Engineer: The target is a BON domain-containing protein from Streptomyces.

Target sequence: MSTHDPTQPEYRAQHLRDRLAHEDVAELGVRVELRGPTVLVWGPVSSPDCRERILRIAGQVLDPLEWRHDLTVVSARPPDREEDLR

Starting minibinder: MSEELRIFLRKLLKNPVAQEYMERVAKLAKSERGMRRAIRRFVDGMVNPESEAMARAQTSLIVEIIKAAQQ

Analyst: All structures and binding effects here come from computation, not measurement.

Engineer: Binder Lys11 rests against target Ala21, and binder Tyr21 lies along target Arg77, Pro78 and Pro79. Do K11Y and Y21Q together sacrifice predicted binding strength?

Analyst: Yes, a great deal of it. The binder cannot be placed reliably, so its new contacts are unknown. Losing an aromatic ring beside two prolines may matter, but either mutation could be responsible.

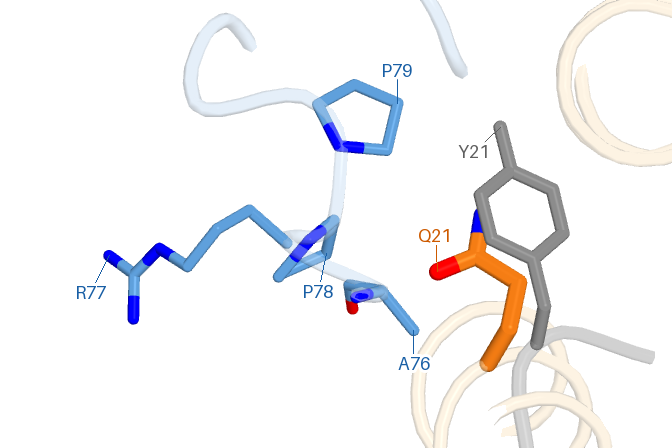
Y21Q beside target Ala76 to Pro79, with the old side chain gray, the new one orange and target residues blue. Only one of the repeated predictions is pictured each time, with dashes for its possible hydrogen bonds; the text goes by what most predictions agree on, which may be fewer bonds.

Engineer: Binder Arg24 touches target Pro78 and Pro79, hydrogen bonding to the latter's backbone. Binder Asn48 touches target Gly29, Trp42 and Pro44 and hydrogen bonds to Gly29 and Arg31. Is R24L with N48Y predicted to improve on the starting design?

Analyst: No, it is a large step backward. Leu24 keeps only target Pro78, and Tyr48 keeps the packing but neither hydrogen bond. The missing bonds may explain the loss, though the two mutations cannot be separated.

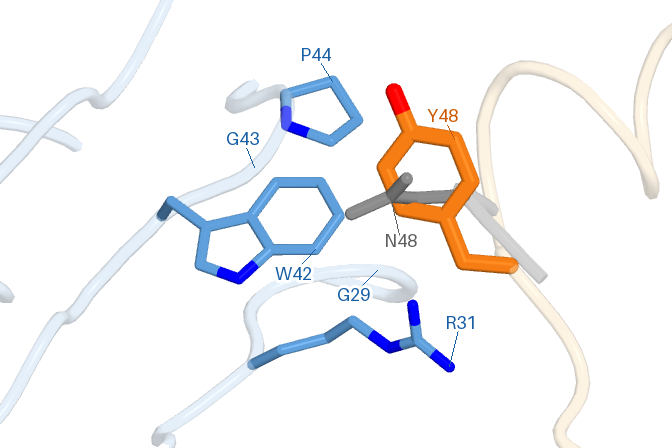
N48Y with target Gly29, Arg31, Trp42, Gly43 and Pro44.

Engineer: Binder Glu50, in a loop, leans on target Arg31. Label E50Q as gain, loss or neutral for predicted binding.

Analyst: Neutral, so the starting design stays. Gln50 still reaches target Arg31, which suggests that the negative charge is dispensable.

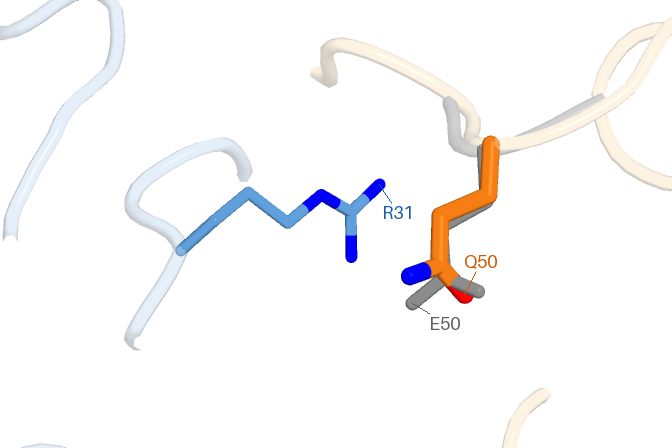
E50Q beside target Arg31.

Engineer: Does E50D, at that same contact with target Arg31, reduce the binder's modelled hold?

Analyst: Yes, the predicted hold is greatly reduced, and no dependable binding arrangement emerges. Aspartate keeps the charge but is one carbon shorter than glutamate or glutamine, so reach probably matters more than charge here.

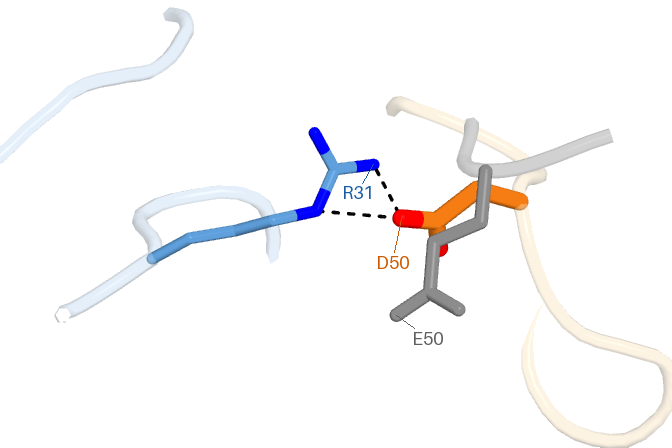
E50D beside target Arg31.

Engineer: Binder Glu20, in helix 2, touches target Pro78, while the binder's loop residue Asn48 meets target Gly29, Arg31, Trp42 and Pro44. Gain, loss or no change from E20R with N48W?

Analyst: A predicted gain, and both mutations carry forward. Arg20 still touches target Pro78. Trp48 gives up target Gly29 but keeps its backbone hydrogen bond to Arg31 and spreads over Trp42, Gly43, Pro44 and Thr72. Its broad ring plausibly buries more of this patch, though this pair alone cannot assign the credit.

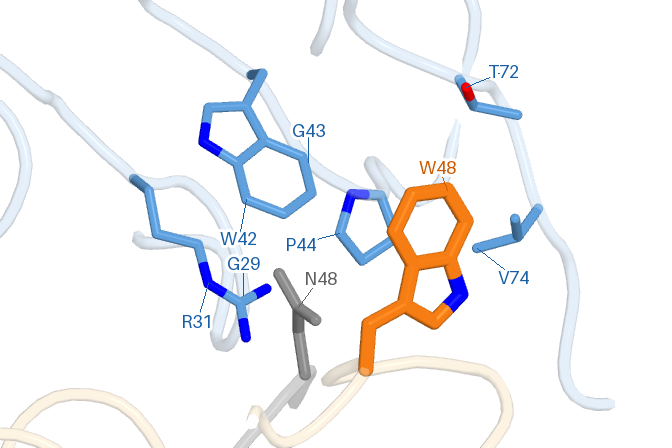
N48W among target Gly29, Arg31, Trp42, Gly43, Pro44, Thr72 and Val74.

Engineer: Binder Trp48 now covers target Trp42, Gly43, Pro44 and Thr72. Does W48V sacrifice binding strength?

Analyst: Yes, predicted strength falls sharply. Val48 retains the backbone bond to target Arg31 but packs only against Pro44. A small hydrophobic side chain apparently cannot cover enough of this surface.

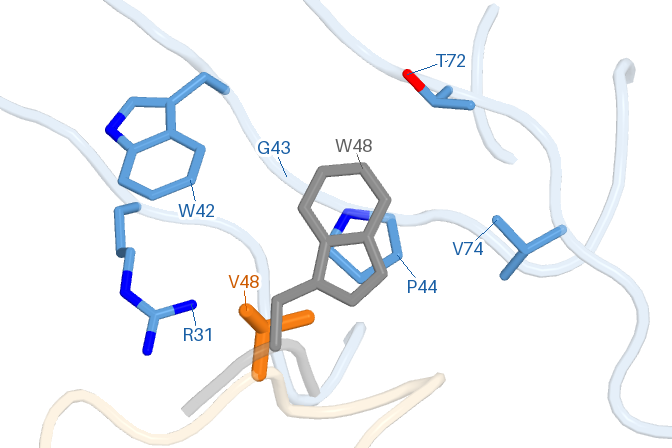
W48V with target Arg31, Trp42, Gly43, Pro44, Thr72 and Val74.

Engineer: Binder Arg24 touches target Pro78 and Pro79, bonds to the Pro79 backbone and now forms a salt bridge with Asp80. Is R24E predicted to improve on the best design so far?

Analyst: No, it is roughly equal and is not kept. Glu24 touches only target Pro78, while binder Ala29 picks up target Leu85. The arginine's polar contacts seem to add little, perhaps because water competes for them.

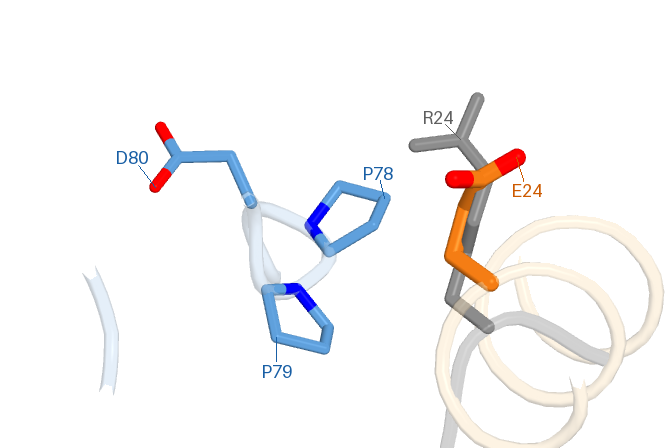
R24E beside target Pro78, Pro79 and Asp80.

Engineer: Binder Leu12, in helix 1, touches target Leu28, and binder Trp48 covers the patch around target Trp42. Label L12W with W48M as gain, loss or neutral.

Analyst: A large predicted loss. Trp12 still meets target Leu28, but binder Phe8 no longer does. Met48 keeps target Arg31, Trp42 and Pro44 while losing Gly43 and Thr72. Crowding around helix 1, thinner coverage of the patch, or both could be responsible.

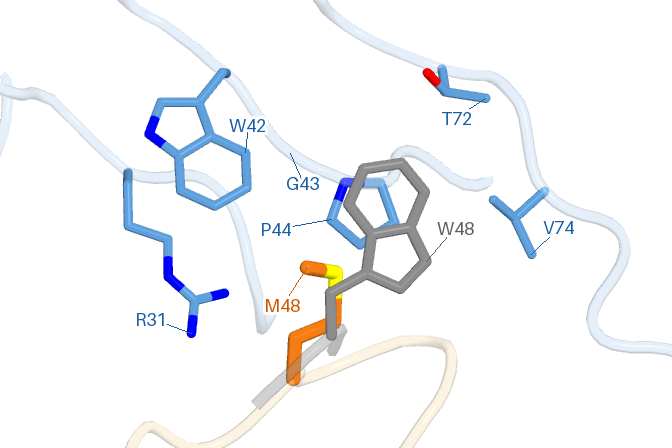
W48M with target Arg31, Trp42, Gly43, Pro44, Thr72 and Val74.

Engineer: Binder Asn15, in a loop, hydrogen bonds to the backbone of target Ala26 and touches target Leu28. Binder Phe42, in helix 3, rests on target Leu28 and Ala76. Do N15S and F42I reduce the hold?

Analyst: Yes, the predicted hold is reduced. Ser15 only grazes target Ala26, and Ile42 makes no lasting contact with the target. Both replacements probably lack the reach, but their shares of the loss are unknown.

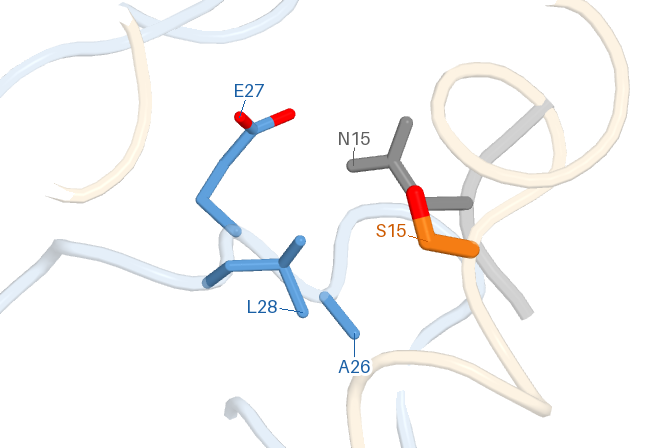
N15S beside target Ala26, Glu27 and Leu28.

Engineer: W48N restores the binder's original asparagine where tryptophan covers target Trp42, Gly43, Pro44 and Thr72. Gain, loss or no change?

Analyst: A predicted loss. Asn48 drops target Gly43 and Thr72 and the bond to Arg31. It recovers a hydrogen bond to target Gly29, which may be why it suffers less than valine. Since binder Arg20 remains, this variant isolates the tryptophan's benefit.

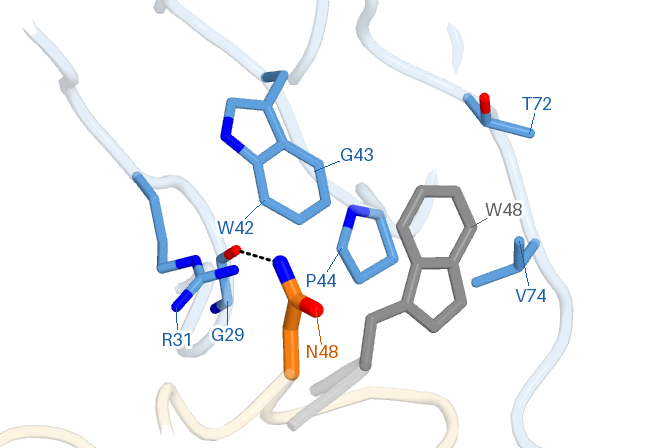
W48N among target Gly29, Arg31, Trp42, Gly43, Pro44, Thr72 and Val74.

Engineer: In binder helix 2, Val25 touches target Pro79, and binder Leu28 nestles against target Pro79, Asp80, Arg81 and Leu85. Do V25L and L28Q sacrifice binding strength?

Analyst: Yes, much of the predicted strength goes. Leu25 keeps target Pro79, but Gln28 merely brushes target Leu85, and binder Tyr21 and Arg24 lose contacts too. A polar amide may suit this spot poorly, although the larger Leu25 could also disturb the fit.

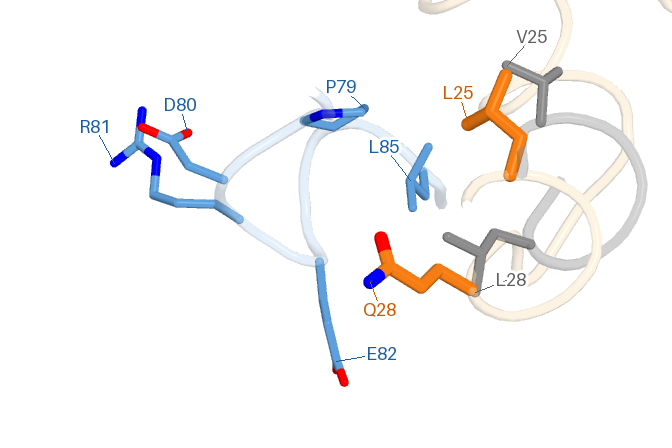
L28Q and V25L with target Pro79, Asp80, Arg81, Glu82 and Leu85.

Engineer: Binder Asn15 bonds to target Ala26 and touches target Leu28, while the binder's loop residue Lys30 touches target Glu82. Is N15A with K30R predicted to improve on the best design so far?

Analyst: No, it is a step backward. Arg30 adds a salt bridge to target Glu82 and a backbone bond to Leu85, but Ala15 loses the hydrogen bond and scarcely reaches the target. The salt bridge between binder Glu50 and target Arg31 also goes. Both variants lacking Asn15 fare worse, suggesting that its bond matters, though neither isolates it.

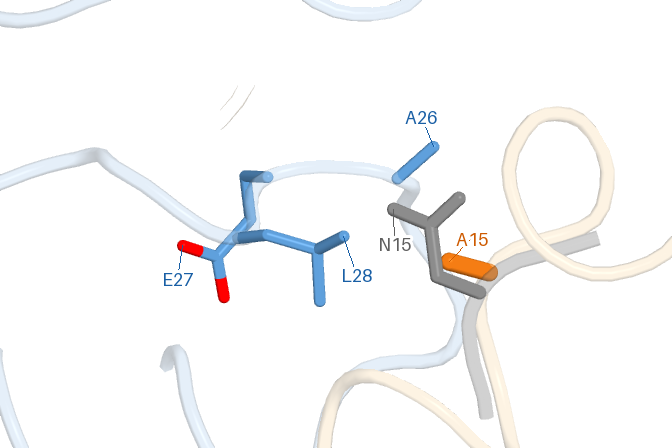
N15A beside target Ala26, Glu27 and Leu28.

Engineer: Binder Tyr21 lies along target Ala76 to Pro79, and binder Val25 touches Pro79. Label Y21V with V25L as gain, loss or neutral.

Analyst: A large predicted loss. Val21 only skims target Pro78. Leu25 reaches target Pro79 and Leu85, while binder Leu28 loses target Asp80 and Arg81. Aromatic rings stack well on prolines, so removing the tyrosine is a plausible cause. However, V25L appears in two badly weakened variants and may contribute.

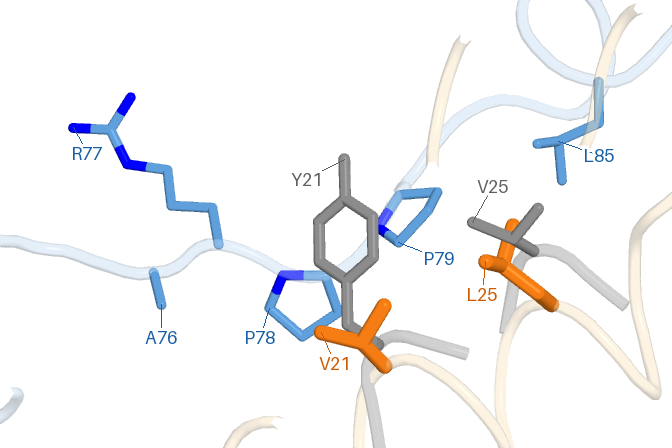
Y21V and V25L with target Ala76 to Pro79 and Leu85.

Engineer: Binder Met46, in helix 3, touches target Ser46, Val74, Ser75 and Ala76, and binder Trp48 covers the patch around target Trp42. Do M46D and W48H reduce the hold?

Analyst: Yes, the predicted hold is far weaker, and the binder's placement is too uncertain to read contacts from. Burying a charge near valine and alanine is probably costly, and histidine offers a smaller, more polar ring. Either could explain the result.

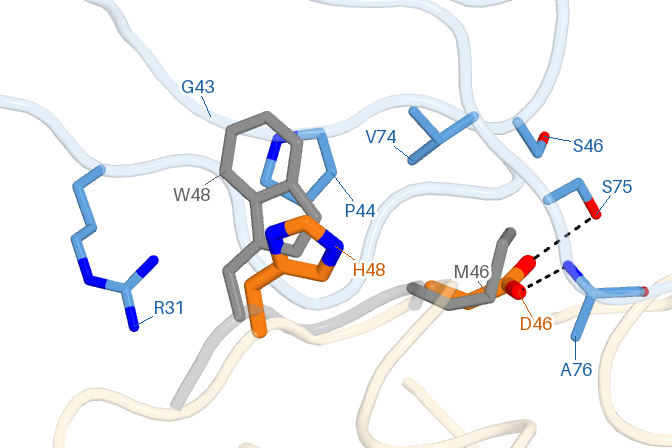
M46D and W48H with target Arg31, Gly43, Pro44, Ser46 and Val74 to Ala76.

Engineer: Binder Gly45, in helix 3, makes only glancing contact with target Pro44 and Val74. Gain, loss or no change from G45I?

Analyst: A predicted gain, and the mutation carries forward. Ile45 settles against target Ala76, which binder Phe42 no longer touches. Isoleucine probably fills space that glycine leaves empty, and replacing a flexible glycine may also steady the helix.

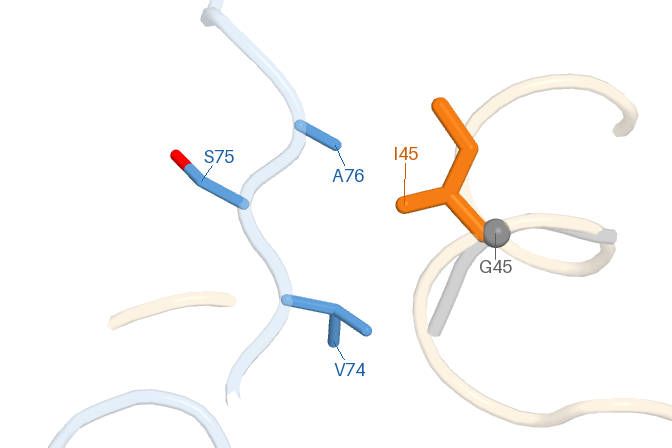
G45I beside target Val74, Ser75 and Ala76.

Engineer: With Ile45 in place, binder Trp48 still covers target Trp42, Gly43, Pro44 and Thr72. Does W48N sacrifice binding strength in this setting?

Analyst: Yes, predicted strength is sacrificed. Asn48 hydrogen bonds to both target Gly29 and Arg31 but loses Gly43 and Thr72. The tryptophan's wider coverage seems to be worth more than the extra bond.

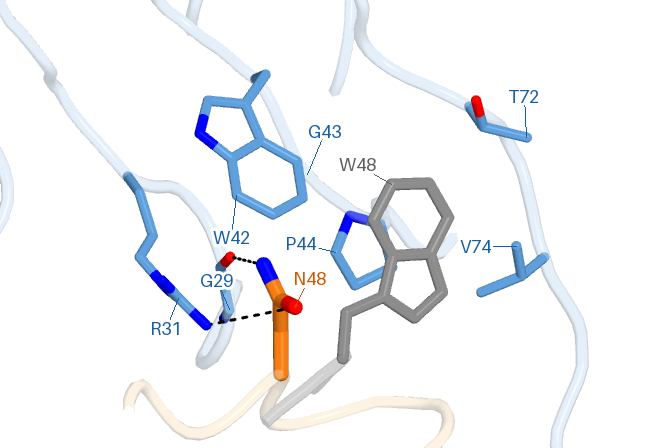
W48N in the Ile45 binder, with target Gly29, Arg31, Trp42, Gly43, Pro44, Thr72 and Val74.

Engineer: Which design is best overall?

Analyst: The one carrying E20R, G45I and N48W. It is predicted to bind far better than the starting design, and its interface is modelled with confidence.

Final sequence: MSEELRIFLRKLLKNPVAQRYMERVAKLAKSERGMRRAIRRFVDIMVWPESEAMARAQTSLIVEIIKAAQQ

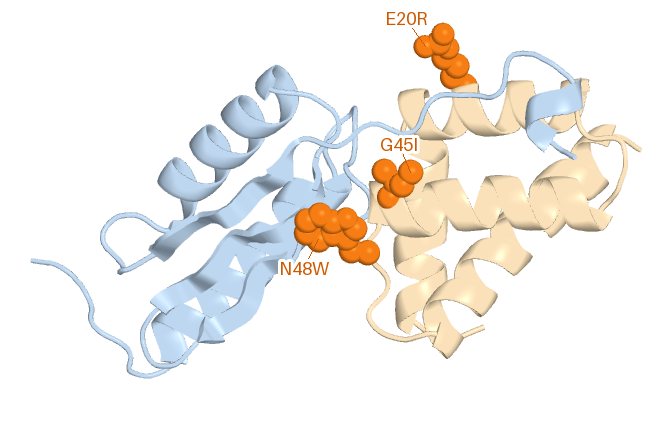
The whole final complex, with the target pale blue, the binder pale orange and side chains that differ from the start as orange spheres.

Engineer: What does this target want from a binder?

Analyst: The predictions most clearly favor tryptophan at binder position 48, over target Trp42, Gly43, Pro44 and Thr72, and isoleucine at 45, against target Ala76. At binder position 50 they favor a side chain long enough to reach target Arg31, either glutamate or glutamine.

With less certainty, because the evidence comes from paired mutations, they favor keeping the binder's aromatic Tyr21 and compact Val25 on the target's prolines, and binder Leu28 against target Pro79 and Leu85. The same goes for the binder's nonpolar Met46 near target Val74, its Phe42 on target Leu28, and its Asn15 bonded to the backbone of target Ala26.

The predictions disfavor valine or asparagine at binder position 48, aspartate at 50 and, tentatively, polar replacements at 28 and 46. Binder position 24 tolerates a charge reversal, and Arg20 has no demonstrated benefit of its own, so the predictions favor close, broad packing over added salt bridges.